User: An arginine projects from a helix of this DUF3168 domain-containing protein, beside a patch of leucines and an alanine. I want to understand how a nanobody fits that site.

Target: MIVDDATLDWLAALRAHLVADAALASIVGTDPASGAVKIFNRPPAHTALPYISFGDTAQRAFSTSDSYGQEILVDVHCWAMRQSDGNQSSATGTARQMMARVEAVVHMQPDLSGDRPALTIAGRNLLLAQVVERSQLVLDPDGETNHGYLRIAALIGHG

Starting nanobody: EVQLVESGGGLVQAGESLRLSCAASGSTSGIAYMGWYRQPPGKQREGVAAITSDGGTIYAESVKGRFAISKANAKNTVYLQMNSLRPEDTAVYYCKVFIRGGSYWGQGTQVTVSS

The predicted pose of the binder on its target:
Amino acid sequence: MIVDDATLDWLAALRAHLVADAALASIVGTDPASGAVKIFNRPPAHTALPYISFGDTAQRAFSTSDSYGQEILVDVHCWAMRQSDGNQSSATGTARQMMARVEAVVHMQPDLSGDRPALTIAGRNLLLAQVVERSQLVLDPDGETNHGYLRIAALIGHG
Amino acid sequence: EVQLVESGGGLVQAGESLRLSCAASGSTSGIAYMGWYRQPPGKQREGVAAITSDGGTIYAESVKGRFAISKANAKNTVYLQMNSLRPEDTAVYYCKVFIRGGSYWGQGTQVTVSS
């Protein structure tokens, strides 16, 4: 029996949802080569800080006496400069802001105006998406990059 | 209704390249993203690559660095450039389009990589 793994659908939907948030898109900016917002599951080499990358995923089936589905975890990594010139805040501030904004966007409920669209996965029954773990911020060995991650869980039902 | 037209599949030797294409037609307004999926023999269907309206890409770990997804902005067409093909890439490859309220699949195209 073959189970249709929803991991790519989840990552694409999550990225689309994060990209749609103007505050987060303004913080991370766009890649000059592609024009895409700097949220990647494989960041280009030498991607300018700040940016977001998706890390490891884990998928597992679940069942109850009357429900079936899958749970998919993804780590969302936030990378920022420890210190920056000009109008940018310190890297500890920027990475913290990125993590807080990602969490806010994932937990954001839709409103009647349509300004806050629901996080949905086209063709799938998304039951729940939430942050289940938050790392502390750590300084990478290069001494310049501040980094943290959020682990986000999606519960996807099949009926 | 949406119609998907896939092309580019076939039989190739390990290490060679193929380019798949998929054009969406019909009621295509509101496409959120398009992607490629594959079903290897006797295994579950798995996602390969997706591209969103802003041009952002998502890849499965098994194909990162070897496959590239791109789109033709004006035509609702996506391409999958598959380089350095391996026997484990053998599968039926499906195009999928995501529109508000649902998704649509292509008929699939066979890619066979012999050693």

Advisor: That residue is the target's Arg15. Every structure and effect here comes from a model's prediction of the interface, not from measurement. Numbering runs sequentially along each chain, without an antibody scheme.

User: The binder's Ile58, in CDR2, rests against target Leu8, Leu11, Arg15, Asn41 and Phe54. How would you describe the impact of I58L on binding?

Advisor: Positive, by prediction, so this variant becomes the running best. Leu58 trades target Leu8 for Ala12 and keeps the other contacts, while binder Gln44 and Arg45 gain target Asp5 and Asp4, respectively. Branching farther from the backbone may suit this largely hydrophobic patch.

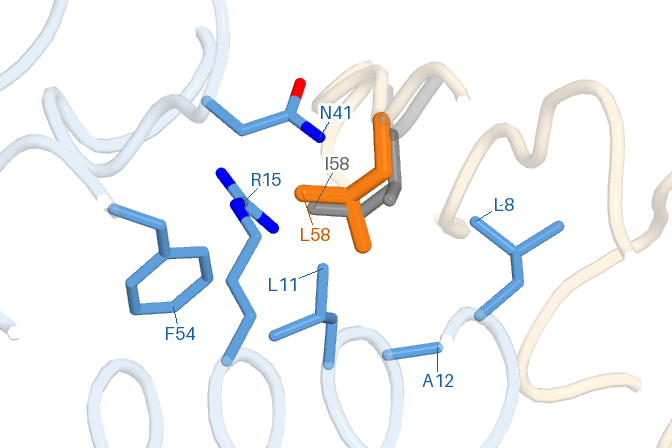
I58L beside target Leu8, Leu11, Ala12, Arg15, Asn41 and Phe54, with the old side chain gray, the new one orange and target residues blue. The close-ups each come from a single predicted structure, whose polar contacts are dashed; the text counts only contacts that most of the models share.

User: Gly56 in CDR2 grazes target Arg15 and Ala36. Is it correct to say that G56R outperforms the running best?

Advisor: No, it is predicted to do far worse, and no reliable pose emerges. A bulky, positive side chain near target Arg15 may cause crowding and repulsion.

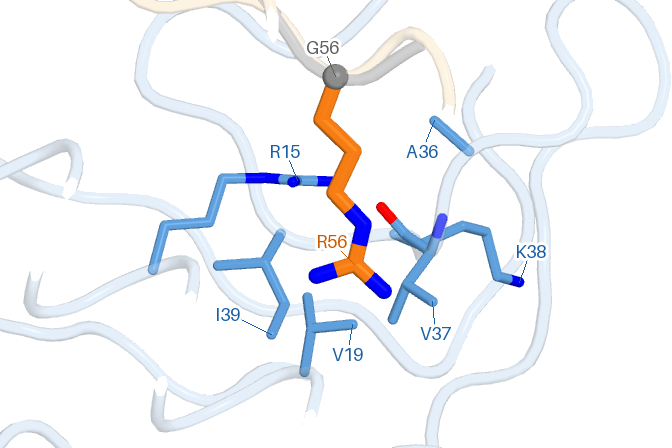
G56R laid onto the earlier pose, near target Arg15, Ala36 and Lys38.

User: Thr52 in CDR2 hydrogen-bonds to target Arg15. Would you expect T52S to help the binder engage?

Advisor: Yes, it is expected to help, and it is carried forward. Ser52 keeps the same bond, so the contacts don't explain the gain. Perhaps losing a methyl group eases the fit.

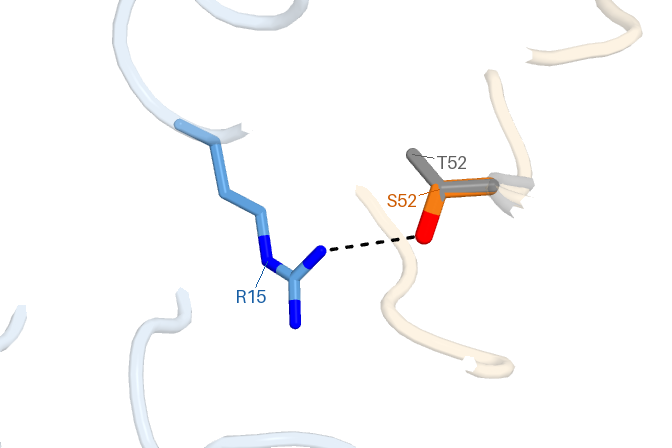
T52S beside target Arg15.

User: In CDR2, Ala50 sits against target Leu8, and Thr57 brushes target Asn41. What impact do A50M and T57S have together?

Advisor: Strongly negative, the prediction says. The binder's placement becomes uncertain. Methionine may be too large beside Leu8, though neither substitution is tested alone.

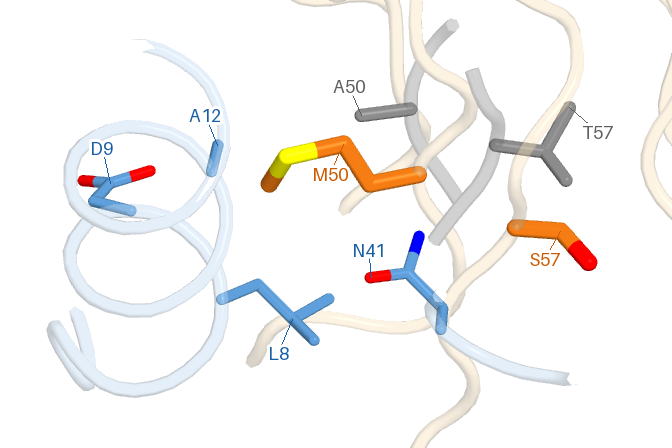
A50M and T57S with target Leu8, Asp9, Ala12 and Asn41.

User: Tyr33 in CDR1 lies against target Ala12, and Gly102 in CDR3 skims target Ala122. Does Y33F with G102F beat the running best?

Advisor: It does in the model, and both are kept. Phe33 still covers Ala12, Phe102 makes no lasting target contact, and binder Phe98 loses target Asp9. A ring without a hydroxyl might suit the nonpolar alanine, but either substitution could be responsible.

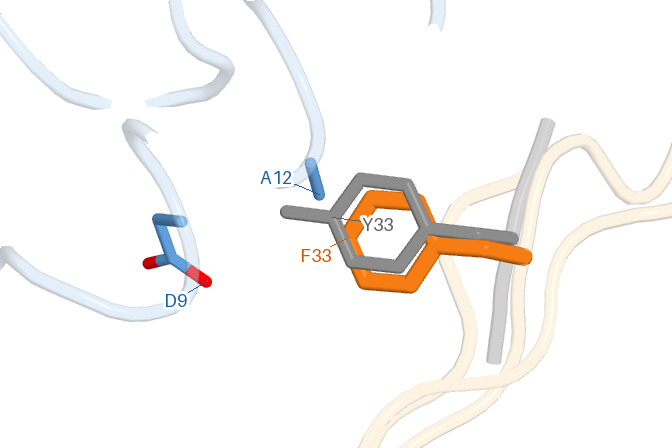
Y33F beside target Asp9 and Ala12.

User: In CDR3, Phe98 leans on target Ala122, which Ser103 only just reaches. Should F98M with S103K help engagement?

Advisor: No, the pair is predicted to hinder it. Met98 retains Ala122, Lys103 grazes target Gly123, and binder Gln44 loses target Ile2. A flexible chain may replace the ring poorly, but the two effects can't be separated.

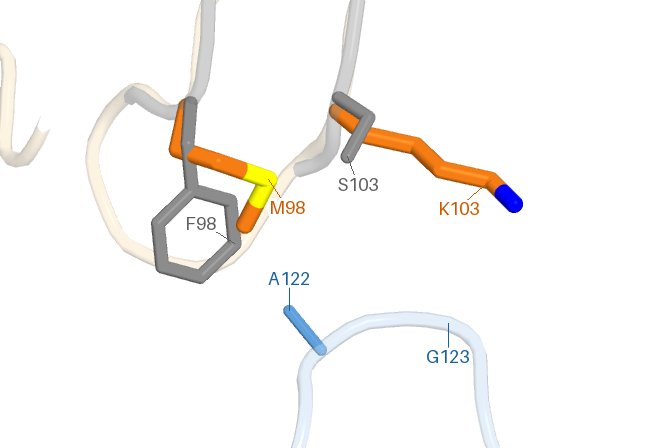
F98M and S103K with target Ala122 and Gly123.

User: Binder Ser52 bonds to target Arg15, and Leu58 contacts target Leu11, Ala12, Arg15, Asn41 and Phe54. How would you describe the impact of S52T with L58I?

Advisor: Very negative, as computed. Thr52 keeps the bond, Ile58 shifts from target Ala12 back to Leu8, and binder Gln44 loses a hydrogen bond to the backbone of target Val3. This reverses two earlier gains, suggesting again that branching next to the backbone fits these positions less well.

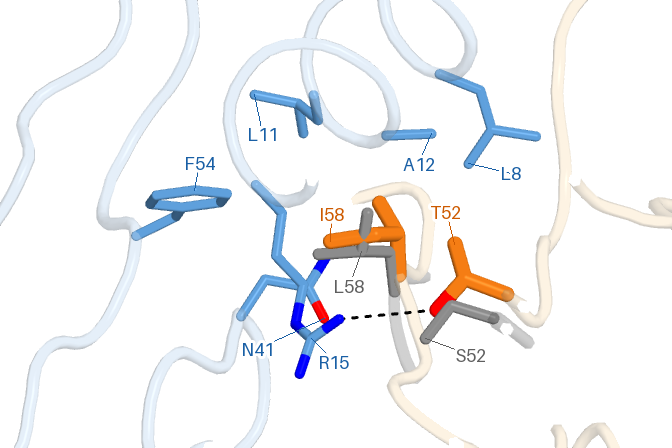
S52T and L58I with target Leu8, Leu11, Ala12, Arg15, Asn41 and Phe54.

User: Binder Phe33 covers target Ala12. Is it fair to say that F33V outperforms the running best?

Advisor: No, it is predicted to underperform. Val33 has no consistent contact with the target. Valine is hydrophobic too, but probably too short to reach the helix.

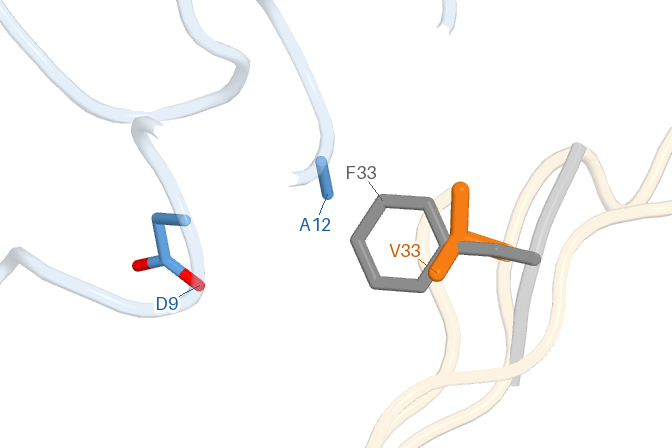
F33V beside target Asp9 and Ala12.

User: Asp54 in CDR2 forms a salt bridge with target Arg15, rests on Ala36, and hydrogen-bonds to the backbones of Ala36 and Val37. Binder Leu58 fills the patch around target Leu11. Would you expect D54N with L58I to help?

Advisor: No, modelled engagement suffers greatly, with no dependable pose. Asparagine lacks the charge for the salt bridge, a plausible cause, but isoleucine is already disfavored at 58 and may share the blame.

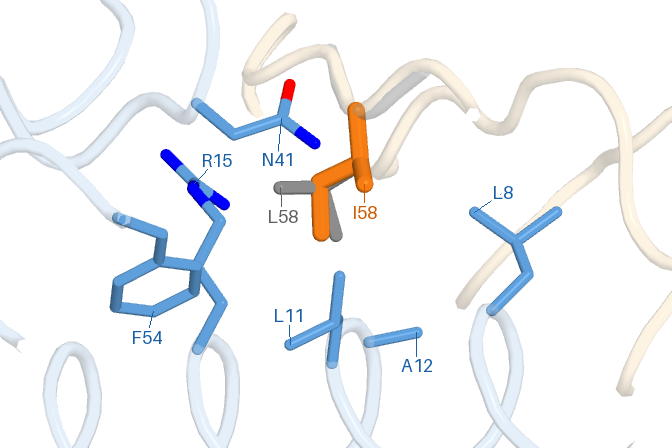
L58I laid onto the earlier pose, near target Leu11, Ala12, Arg15 and Phe54.

User: Binder Gly56 lightly touches target Arg15 and Ala36, as binder Ser103 does target Ala122. What is the impact of G56D with S103V?

Advisor: Heavily negative in the prediction, which settles on no clear pose. Aspartate might seem a good partner for Arg15, yet position 56 may need glycine's small size or backbone freedom whatever the charge. Val103 could also contribute.

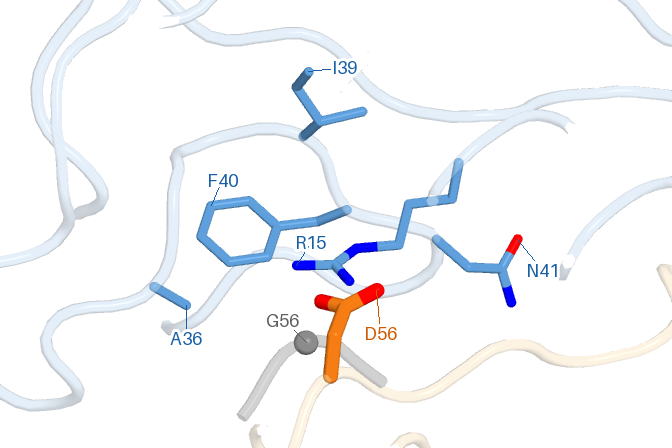
G56D near target Arg15, Ala36, Phe40 and Asn41.

User: Back to the binder's Phe33, on target Ala12. Does F33N outperform the running best?

Advisor: No, its predicted binding falls far behind. Asn33 holds no steady contact, and binder Gln44 shifts its packing from target Asp5 to Val3. A short polar side chain seems a poor substitute for a ring over alanine's methyl group.

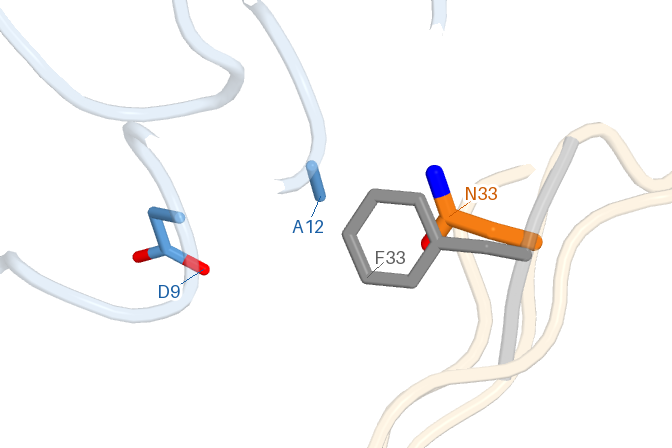
F33N beside target Asp9 and Ala12.

User: Tyr59 in CDR2 hydrogen-bonds through its backbone to target Asn41. Would Y59N help the binder engage?

Advisor: No, it is expected to hinder engagement severely. The backbone bond survives, but the binder's framework Tyr37 loses its packing against target Asp9. The local contacts don't explain this; the ring may support the binder's own structure.

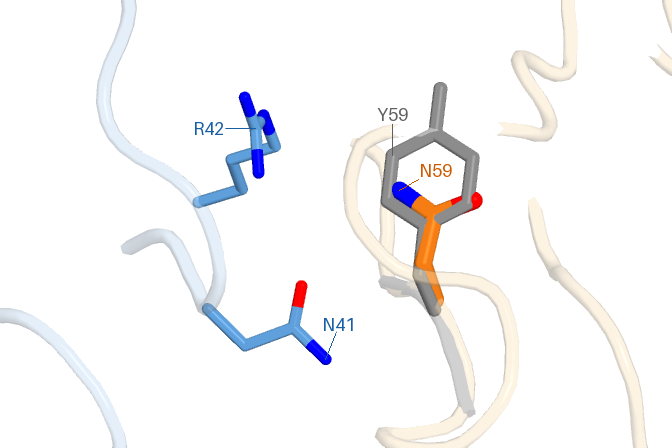
Y59N with target Asn41 and Arg42.

User: Binder Asp54 links target Arg15 with the loop at Ala36 and Val37. How would you describe the impact of D54E?

Advisor: Sharply negative, by prediction, and the pose becomes unreliable. Glutamate keeps the charge but adds a methylene, so reaching both the arginine and the loop backbone probably depends on aspartate's length.

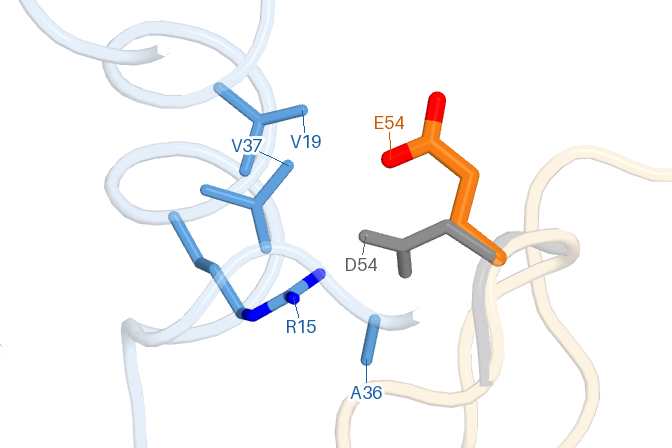
D54E laid onto the earlier pose, near target Arg15, Val19, Ala36 and Val37.

User: Binder Leu58 nestles by target Leu11 and Phe54, and Lys96 in CDR3 forms a salt bridge with target Asp9. Does L58S with K96N surpass the running best?

Advisor: No, it is computed to be much worse, without a trustworthy pose. The variant removes both a hydrophobic side chain and a charge pair, and either loss might be enough.

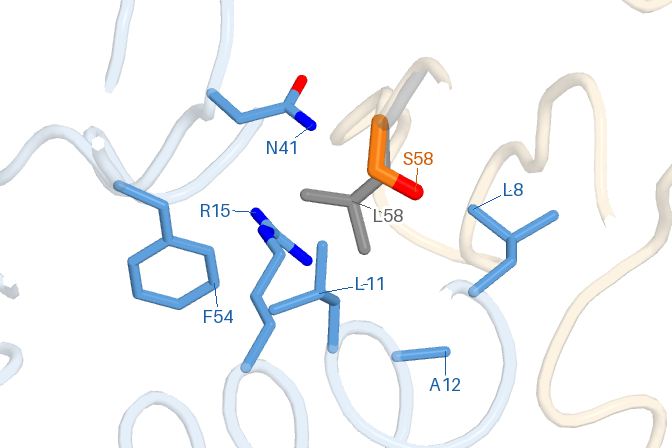
L58S laid onto the earlier pose, near target Leu11, Ala12, Arg15 and Phe54.

User: Binder Gly56 sits at the edge of target Arg15 and Ala36. Would you expect G56K to help?

Advisor: No, the model predicts a large setback and can't place the binder with confidence. Arginine, lysine and the paired aspartate all fare badly here, which suggests a need for glycine, although no neutral replacement is tested.

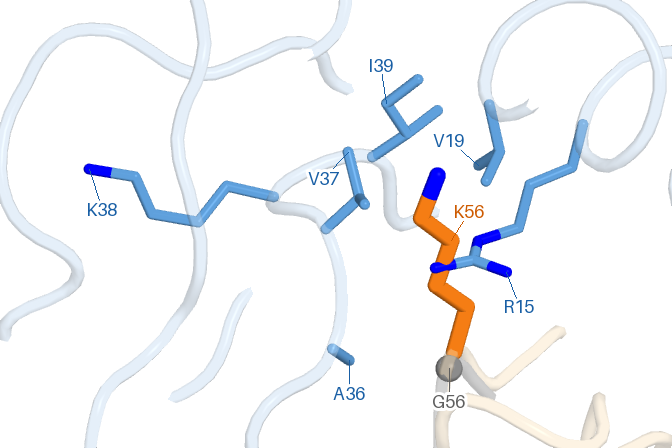
G56K laid onto the earlier pose, near target Arg15, Ala36 and Lys38.

User: Binder Asp54 pairs with target Arg15 and bonds to the neighboring loop. What impact does D54W have?

Advisor: A very negative one is predicted, with no settled pose. Tryptophan removes the charge and adds a large ring where a short acid appears to fit closely.

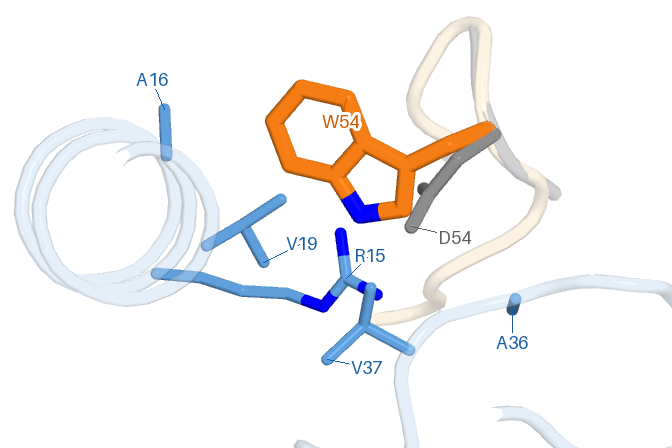
D54W laid onto the earlier pose, near target Arg15, Val19, Ala36 and Val37.

User: Gly55 in CDR2 brushes target Ala36, and binder Leu58 lies between the target's helix and its Phe54. Does G55V with L58F outperform the running best?

Advisor: No, it underperforms badly in the model, and its placement is uncertain. Valine may strain the CDR2 turn, or phenylalanine may overfill the patch; this variant can't distinguish them.

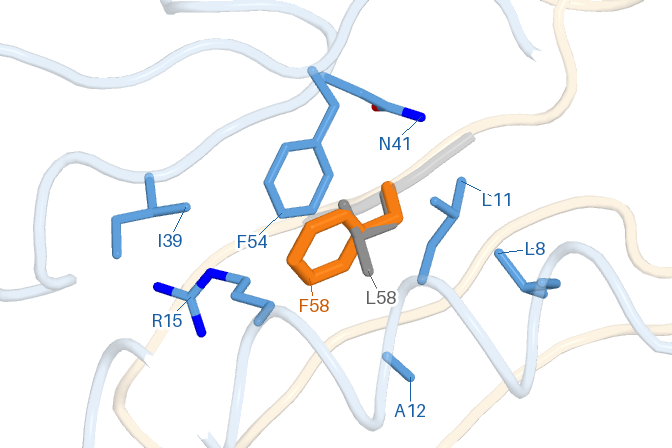
L58F laid onto the earlier pose, near target Leu11, Arg15, Asn41 and Phe54.

User: Binder Ser52 hydrogen-bonds to target Arg15. Should S52N help engagement?

Advisor: No, predicted engagement drops steeply. Asn52 keeps that bond and adds one to the backbone of target Ala12, while binder Gln44 loses target Asp5. An extra hydrogen bond guarantees nothing: since serine also beats threonine, space here is probably tight.

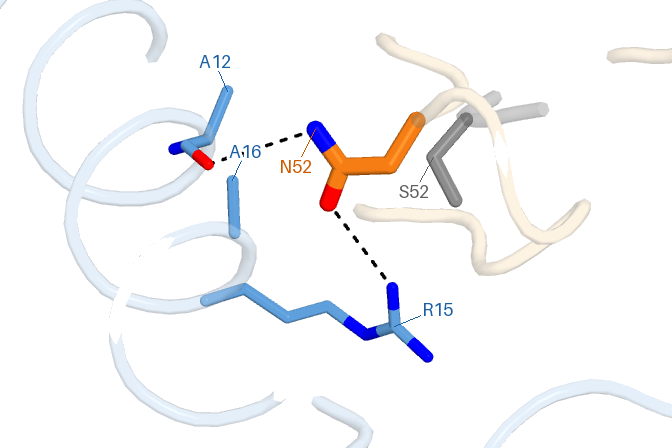
S52N with target Ala12, Arg15 and Ala16.

User: Which design is best overall?

Advisor: The one carrying Y33F, T52S, I58L and G102F. It is predicted to be far better than the start, with a confidently modelled interface.

Final nanobody: EVQLVESGGGLVQAGESLRLSCAASGSTSGIAFMGWYRQPPGKQREGVAAISSDGGTLYAESVKGRFAISKANAKNTVYLQMNSLRPEDTAVYYCKVFIRGFSYWGQGTQVTVSS

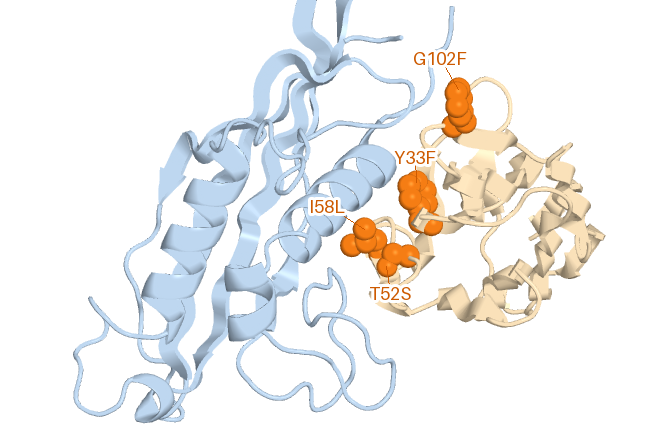
The final complex, with the target pale blue, the binder pale orange and side chains that differ from the start as orange spheres.

User: What does this target want from a binder?

Advisor: The predictions favor a closely fitted CDR2 around target Arg15: a small serine at 52 for a hydrogen bond, aspartate at 54 to join the arginine to the adjacent loop, and leucine at 58 against target Leu11, Ala12 and Phe54. They also favor glycine at binder position 56, tyrosine at 59, and an aromatic ring at 33 over target Ala12.

Around that core, binder Tyr37 and Ala50 cover target Leu8, binder Lys96 pairs with target Asp9, and binder Phe98 meets target Ala122. Framework Arg45 and Lys64 form salt bridges with target Asp4 and Asp56, and binder Gln44 lies along the target's N-terminus. None of these is varied alone, so their individual weight is uncertain.

The predictions argue against charged side chains at binder position 56, short ones at 33, larger ones at 52, and lengthening or enlarging the aspartate at 54. Near the target's arginine, shape appears to matter enough that even a conservative substitution can change the outcome.